A helix glutamate, touched by two different loops of the starting nanobody, is the landmark of this site on the iron-only hydrogenase system regulator from Clostridia. Beside its acidic helix runs a strand with backbone available for pairing.

Target sequence: MNIYVMGISVEKRSEFGPKVQEILTRHGDRIIARFGIHDAENGSGLITLNVRGEEKFMEELAEELSAIPTVTVKYMSLK

Starting nanobody (VHH): QVQLQQSGGGLVQAGGSLRLSCAASGRTSSIVAVGWFRQAPGKEREFVGGIRWRSGSTTYADSVRGRFTISRDDAKATVYLQMNSLKPEDTAVYYCATASSYTPMDSISGYDIWGQGTQVTVSS

Modelled complex:
């Protein structure tokens, strides 16, 4: 298993942020850290995660999250 | 700085086959998906199929499912579109494109680097 950084962009944070957080909560045993940053001027948010897993899990999580409108996901391996 | 070079294409009779290639070079580690799109004269560019770069998971438009197959050669950083049982309505300019972020594979706005296009003509 490796440690990843995942970035999640949400443009309509008040509308779609809760759905993103619901998904993250279902995978809470894999998430080491979770930070949120608000862009109040544009109503958007950035969520940064440290996630323990393997590449297949990371891609599956990225696909699940990106199915939510306005959500874009990137990740990279740290270890 | 991904560059895409397309090859293949041409004229084929209905029922025939063609194989298109899309060779990626440059910073290929940023690629998360390769999509194939096509544009017939007077029509909008439409999704044909795509492949996740790392996992190899594929998705196809309903109009080509079962006839077209996408594969990848990791050593050559090249994606192929195998087109079988071709029909006159498959006539179009075919484009490959790469995405650097996770969005739905059939969403054209998620693709940021595009190949130059190759003509496929299917005669009846």
């Amino acid at each position: 298993m490796n440690i990843y950084v995942m970035g999640i962009s949400v443009e309509k944070r008040s509308e779609f942020g809760p759905k993103v957080q619901e998904i993250l909560t279902r995978h809470g045993d894999r998430i080491i850290a979770r930070f949120g940053i608000h862009d109040a001027e544009n109503g958007s948010g950035l969520i940064t995660l440290n996630v323990r897993g393997e590449e297949k899990f990371m891609e599956e999580l990225a696909e699940e999250l990106s199915a939510i409108p306005t959500v874009t996901v990137k990740y990279m391996s740290l270890k | 700085q991904v560059q895409l070079q397309q090859s293949g294409g041409g004229l084929v009779q209905a029922g025939g086959s063609l194989r298109l290639s899309c060779a990626a070079s440059g910073r290929t580690s940023s690629i998360v998906a390769v999509g194939w799109f096509r544009q017939a004269p007077g029509k909008e560019r439409e999704f044909v199929g795509g492949i996740r770069w790392r996992s190899g998971s594929t998705t196809y438009a309903d109009s080509v499912r079962g006839r077209f197959t996408i594969s990848r050669d990791d050593a050559k950083a090249t994606v192929y579109l195998q087109m079988n049982s071709l029909k006159p309505e498959d006539t179009a300019v075919y484009y490959c494109a790469t995405a650097s972020s996770y969005t739905p594979m059939d969403s054209i706005s998620g693709y940021d680097i595009w190949g130059q296009g190759t003509q496929v003509t299917v005669s009846s």

All structures and binding changes here are computed, not measured in the lab. Numbering is sequential along each chain and follows no antibody scheme.

That glutamate is the target's Glu63. In the binder's CDR2, Arg52 lies against it and forms a salt bridge, while Arg54 pairs with target Glu55 and hydrogen-bonds to Tyr75. In CDR3, Tyr102 nestles among target Glu59, Ala62, Glu63, Val73 and Tyr75, hydrogen-bonding to Glu59 and, backbone to backbone, to Val73. Binder Thr103 rests on target Thr72. Each round builds on the best design so far, which I call the reference.

## Round 1: A33S, R52I, S109D

The binder with A33S, R52I and S109D is predicted to underperform the reference. Only Arg52 had a steady contact, with target Glu63, and the variant cannot be placed reliably. Losing that contact is a plausible cause, but the three swaps can't be separated.

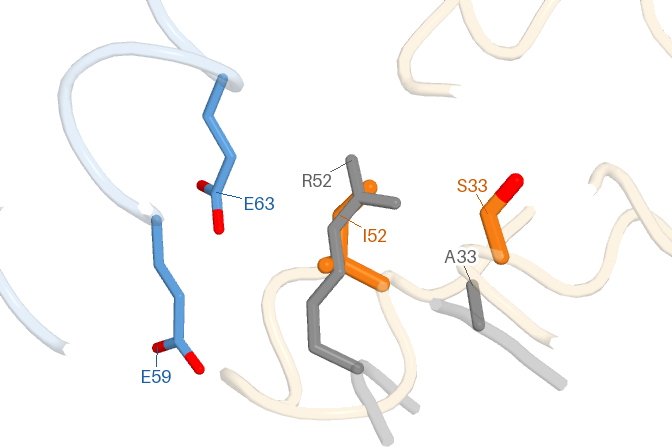
R52I and A33S with target Glu59 and Glu63, showing old side chains in gray, new ones in orange and target residues in blue. These views use one predicted model apiece and draw its polar contacts as dashes; the discussion ignores those that don't recur across predictions.

## Round 2: R52K

Next is R52K alone. Predicted verdict: a loss. Lysine keeps the positive charge facing target Glu63, yet no dependable pose emerges. I infer that charge is not enough, and that arginine's flat guanidinium group offers packing that lysine lacks.

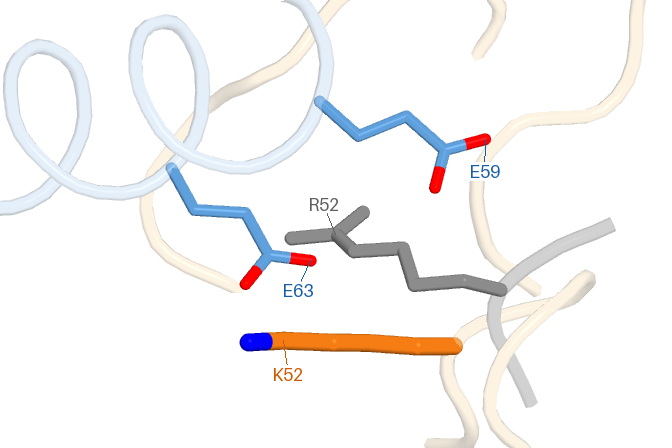
R52K with target Glu59 and Glu63.

## Round 3: R54I, S100E, Y102I

Between the reference and the R54I, S100E, Y102I variant, the better predicted binder is the reference. The variant has no clear docking position. It gives up Arg54's salt bridge to target Glu55 and the Tyr102 ring, and adds an acid where Ser100 grazed target Lys74. Any of these could contribute.

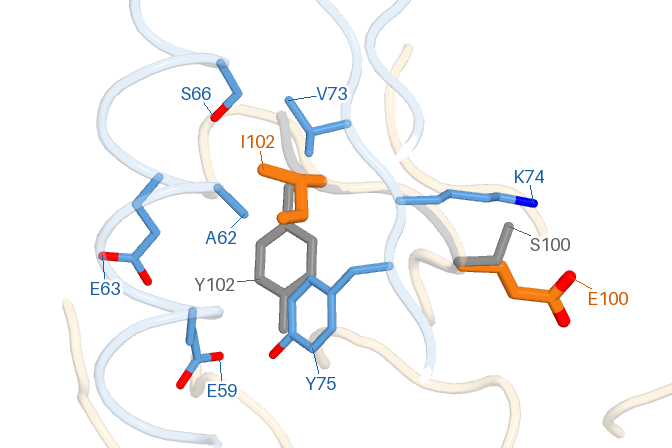
Y102I and S100E, overlaid on the earlier pose, with target residues including Glu63, Val73 and Lys74.

## Round 4: R52T, R54Y, T103V

With R52T, R54Y and T103V, the binder is expected to fall short of the reference. The old residues met target Glu63, Glu55 and Thr72 respectively, and the new ones can't be positioned with confidence. Removing two arginines opposite an acidic helix looks costly, though no swap is isolated.

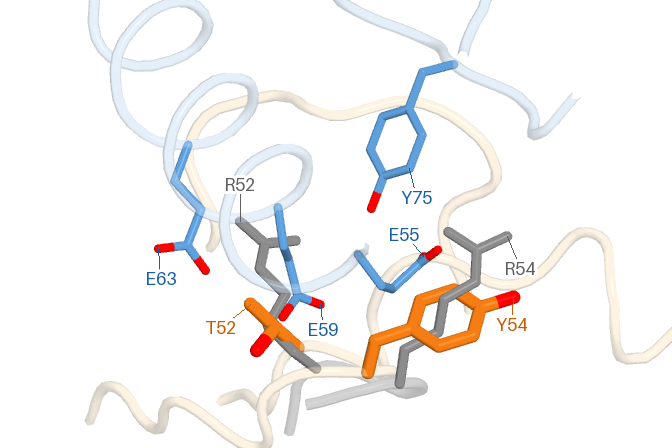
R54Y and R52T with target Glu55, Glu59, Glu63 and Tyr75.

## Round 5: Y102V

Now Y102V by itself. Computed verdict: a loss. Tyrosine spanned the target's helix and strand, whereas the valine variant finds no convincing fit. A short, branched side chain probably can't cover the same surface. The starting design remains the reference.

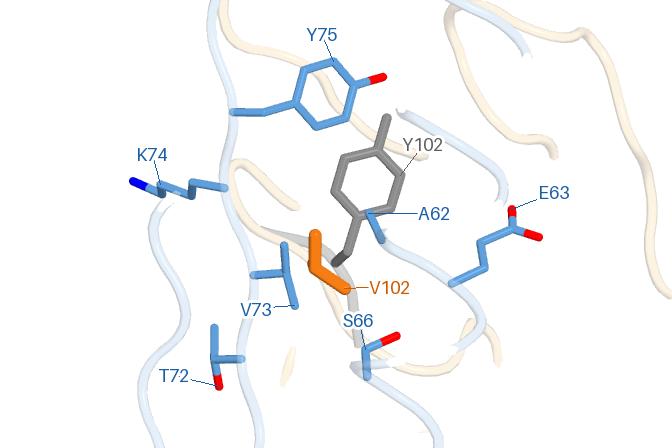
Y102V, overlaid on the earlier pose, with target residues including Ala62, Glu63, Val73 and Tyr75.

## Round 6: R52W

Of the reference and the R52W variant, the better predicted binder is the variant. Tryptophan loses the salt bridge but still lies against target Glu63, and binder Ser55 gains a hydrogen bond to that glutamate. A likely reading is that the broad indole covers the glutamate's methylene groups while serine serves its polar end. R52W carries forward.

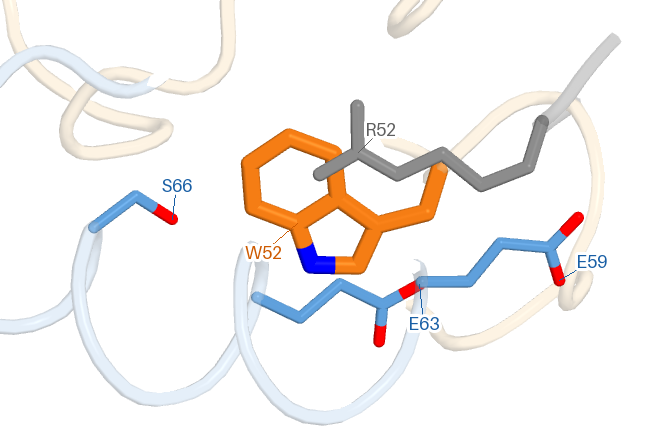
R52W with target Glu59, Glu63 and Ser66.

## Round 7: W52R, S55T, D106A

The binder with W52R, S55T and D106A is predicted to trail the reference by a wide margin. Trp52's packing and Ser55's hydrogen bond both involved target Glu63, while Asp106 had no regular partner. No reliable pose remains, possibly because two partners of Glu63 change at once.

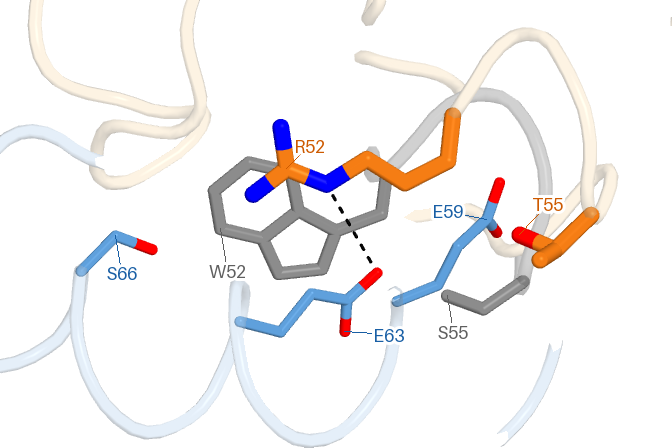
W52R and S55T with target Glu59, Glu63 and Ser66.

## Round 8: T103I

The swap is T103I. Predicted verdict: a gain. Both side chains rest on target Thr72, and binder Pro104 stops leaning on target Ser66. The larger, greasier isoleucine may suit Thr72's methyl group, but the contacts alone don't explain the improvement. T103I joins R52W in the reference.

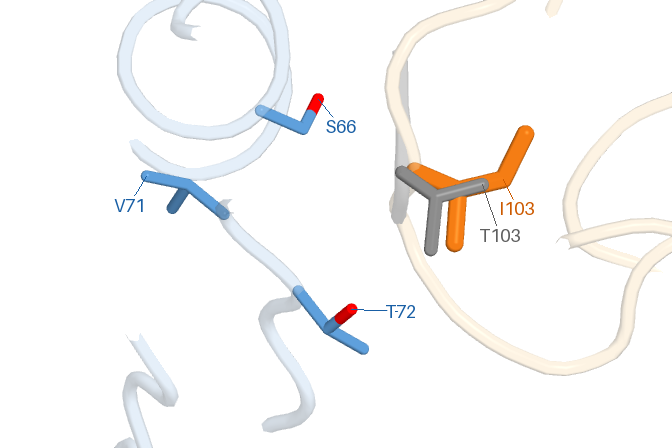
T103I with target Ser66, Val71 and Thr72.

## Round 9: W52A, S101N, S109D

Set the W52A, S101N, S109D variant against the reference, and the reference is by far the better predicted binder. Ala52 only brushes target Glu63. Asn101 keeps serine's contact with target Lys74 and adds Thr72, while position 109 still has no steady partner. I suspect the missing indole, although this round doesn't isolate it.

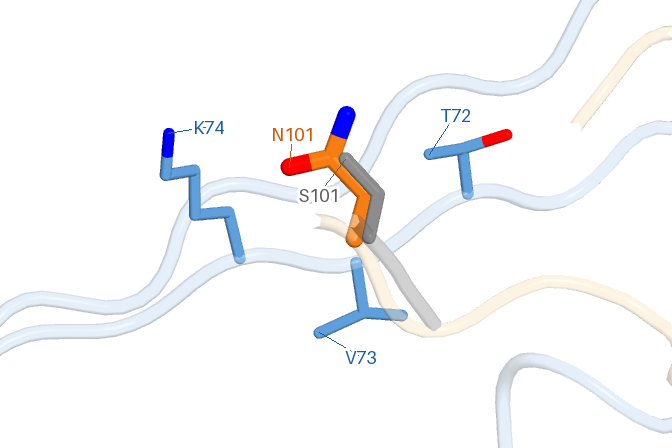
S101N with target Thr72, Val73 and Lys74.

## Round 10: Y102R

The binder with Y102R falls far below the reference in predicted binding. Tyr102 sat against target Ala62, Glu63, Val73 and Tyr75, and with arginine the complex has no trustworthy arrangement. Despite the nearby acids, this partly nonpolar patch seems to prefer a ring to a positive charge.

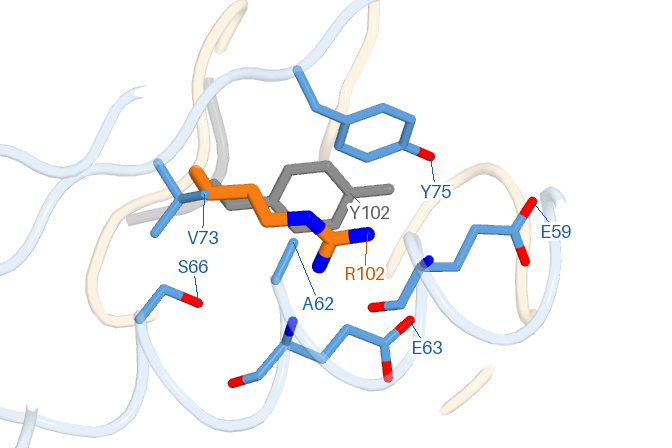
Y102R, overlaid on the earlier pose, with target residues including Glu59, Ala62, Glu63 and Tyr75.

## Round 11: S100N, S101I, Y102D

Here S100N, S101I and Y102D come together. Computed verdict: a large loss. Both serines lay by target Lys74, and the variant can't be docked convincingly. Asp102 would put a negative charge beside the acidic helix as well as removing the ring, but the other swaps may share the blame.

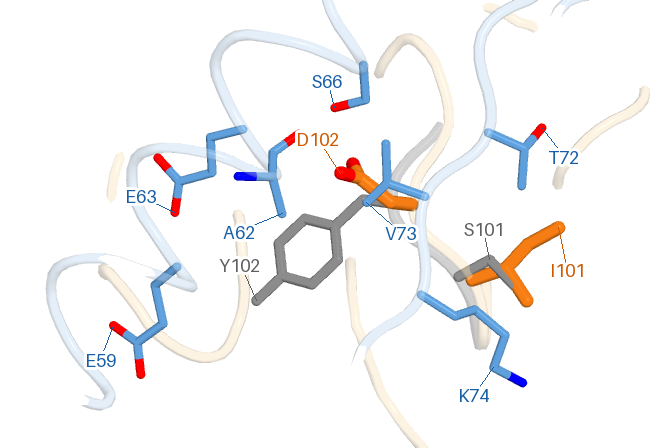
Y102D and S101I, overlaid on the earlier pose, with target residues including Glu59, Glu63 and Lys74.

## Round 12: A33S

Of the reference and the A33S variant, neither is the clearly better predicted binder. This CDR1 position makes no lasting target contact as alanine or serine. Binder Ser101 loses its contact with target Lys74 at no apparent cost. The swap is not kept.

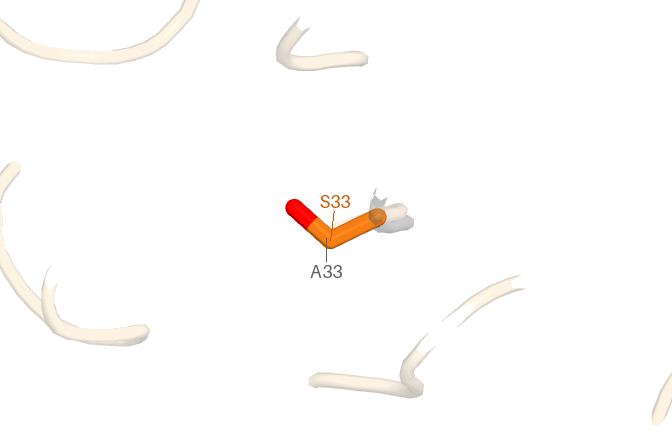
A33S, with no target residue close enough to draw.

## Round 13: Y102K

The binder with Y102K is expected to underperform the reference badly. Tyrosine's packing and its backbone bond to target Val73 give way to an uncertain pose. As with arginine, a flexible cation appears to be a poor substitute for an aromatic face.

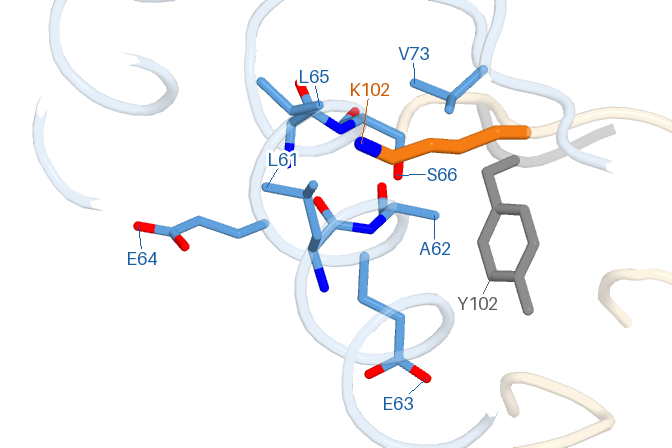
Y102K, overlaid on the earlier pose, with target residues including Ala62, Glu63 and Val73.

## Round 14: M105F, D106N, G110K

This round combines M105F, D106N and G110K. Predicted verdict: a gain. None of these CDR3 positions had a steady contact before. Lys110 now forms a salt bridge with target Glu11 and a hydrogen bond to Thr72, while binder Ile103 comes off Thr72. Phe105 and Asn106 remain without regular partners.

The lysine is the visible explanation, but the other two could reshape the loop, and dropping an aspartate may help near an acidic surface. All three carry forward.

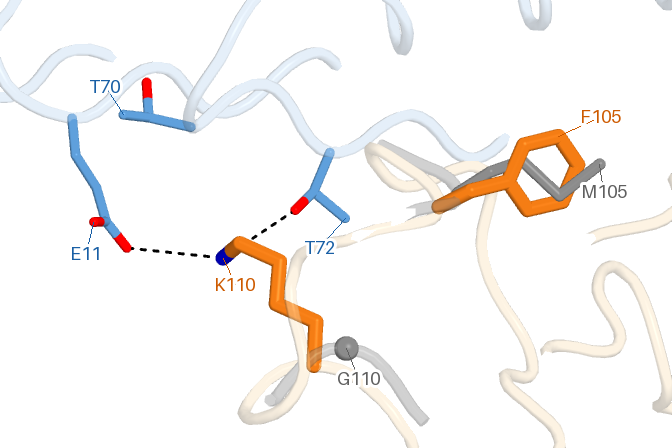
G110K and M105F with target Glu11, Thr70 and Thr72.

## Round 15: P104V

Between the reference and the P104V variant, predicted binding strongly favors the reference. Proline sat on target Pro69, whereas valine only skims Ser66 through Pro69 and Val71. Binder Lys110 loses its hydrogen bond to target Thr72, although Arg54 gains one to target Tyr75. Proline's rigid ring may be holding CDR3 in shape.

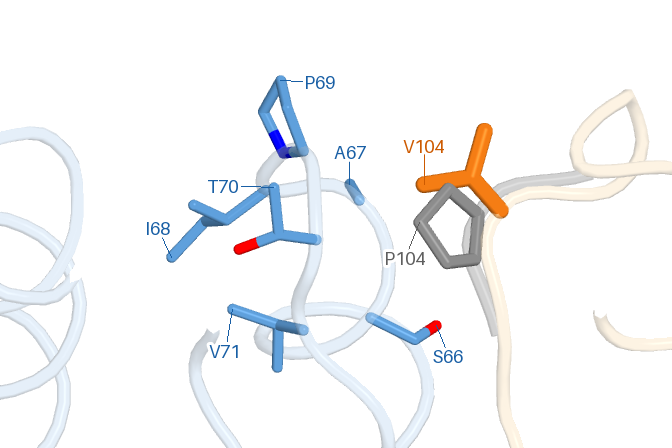
P104V with target Ser66 through Val71.

## Round 16: W52R

The binder with W52R alone is predicted to lag far behind the reference. Arginine still lies against target Glu63 and adds a hydrogen bond to Ser66, but forms no salt bridge. Binder Ser55 and Tyr102 lose their contacts with Glu63, and Ser101 leaves target Lys74.

New contacts from binder Ser57 to Glu63 and from Ile103 to target Thr72 evidently don't compensate. This suggests that tryptophan helps seat the surrounding interface.

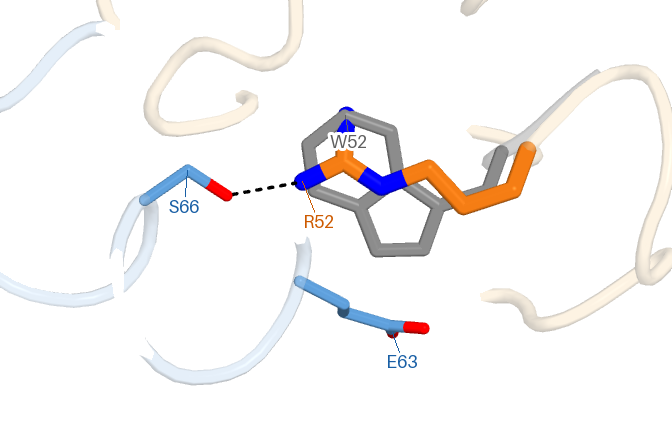
W52R with target Glu63 and Ser66.

## Round 17: S101F

Now S101F. Computed verdict: neutral. Phenylalanine leans on target Lys74 as serine did, while binder Lys110 loses its hydrogen bond to target Thr72. The extra bulk brings no apparent net benefit, and the reference keeps serine.

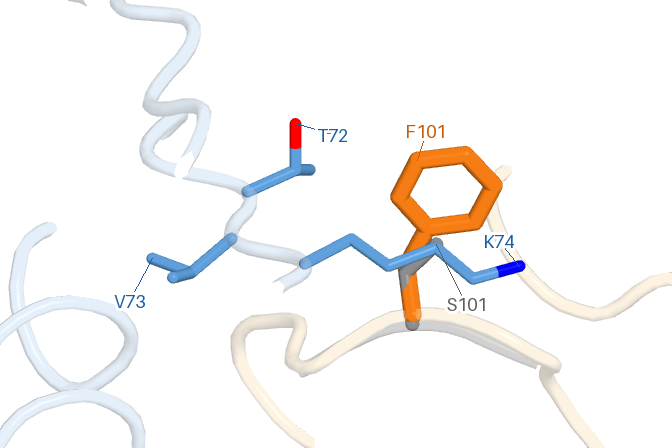
S101F with target Thr72, Val73 and Lys74.

## Round 18: P104L

Of the reference and the P104L variant, the reference is much the better predicted binder. Leucine trades the contact with target Pro69 for packing against Ala67 and a backbone hydrogen bond with Ser66. As with valine, hydrophobic bulk seems unable to replace proline's fit or its backbone restraint.

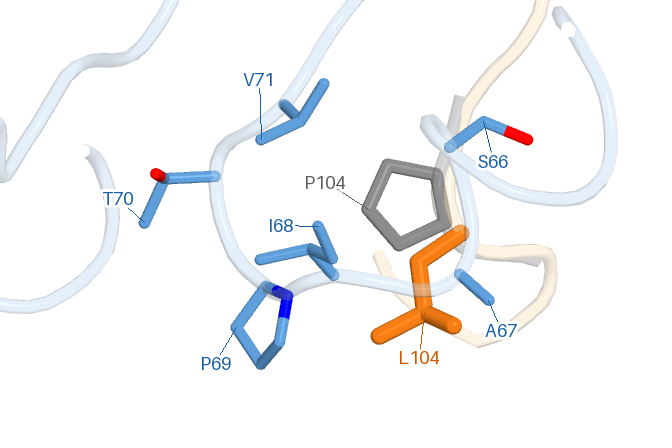
P104L with target Ser66 through Val71.

## What this target wants

The best design overall comes from round 14 and carries R52W, T103I, M105F, D106N and G110K. It is predicted to bind far better than the start, with moderate confidence in the modelled interface.

Final sequence: QVQLQQSGGGLVQAGGSLRLSCAASGRTSSIVAVGWFRQAPGKEREFVGGIWWRSGSTTYADSVRGRFTISRDDAKATVYLQMNSLKPEDTAVYYCATASSYIPFNSISKYDIWGQGTQVTVSS

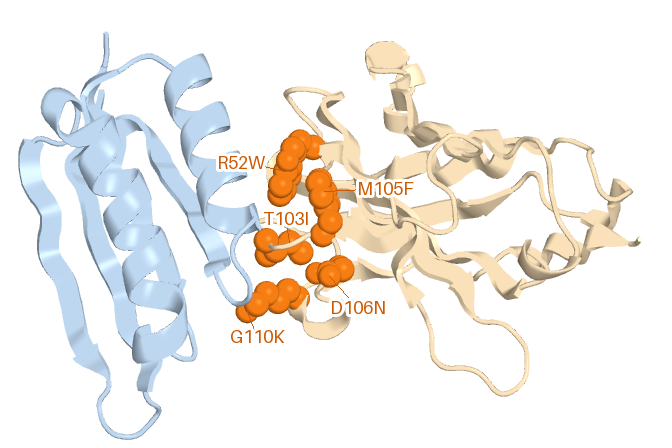
The whole final complex, with the target in pale blue, the binder in pale orange and side chains that differ from the start as orange spheres.

The predictions favor two aromatic binder residues around target Glu63. Trp52 lies against it, supported by a hydrogen bond from Ser55, and Tyr102 spans helix and strand while pairing its backbone with target Val73. They also favor Pro104 against target Pro69, and isoleucine over threonine at 103, although that residue's Thr72 contact is absent from the final model.

Positive charge appears to fit at binder Arg54, which ends up paired with target Glu55 and Glu59, and at Lys110, which reaches target Glu11. Neither position is tested alone, so that advice is softer. Binder positions 33 and 101 each tolerate the one swap tried there in isolation.

The predictions argue against valine, arginine or lysine at 102, valine or leucine at 104, and a cation in place of Trp52. Acidic as this helix is, they favor covering its center with aromatic rings and keeping the salt bridges at the edges of the site.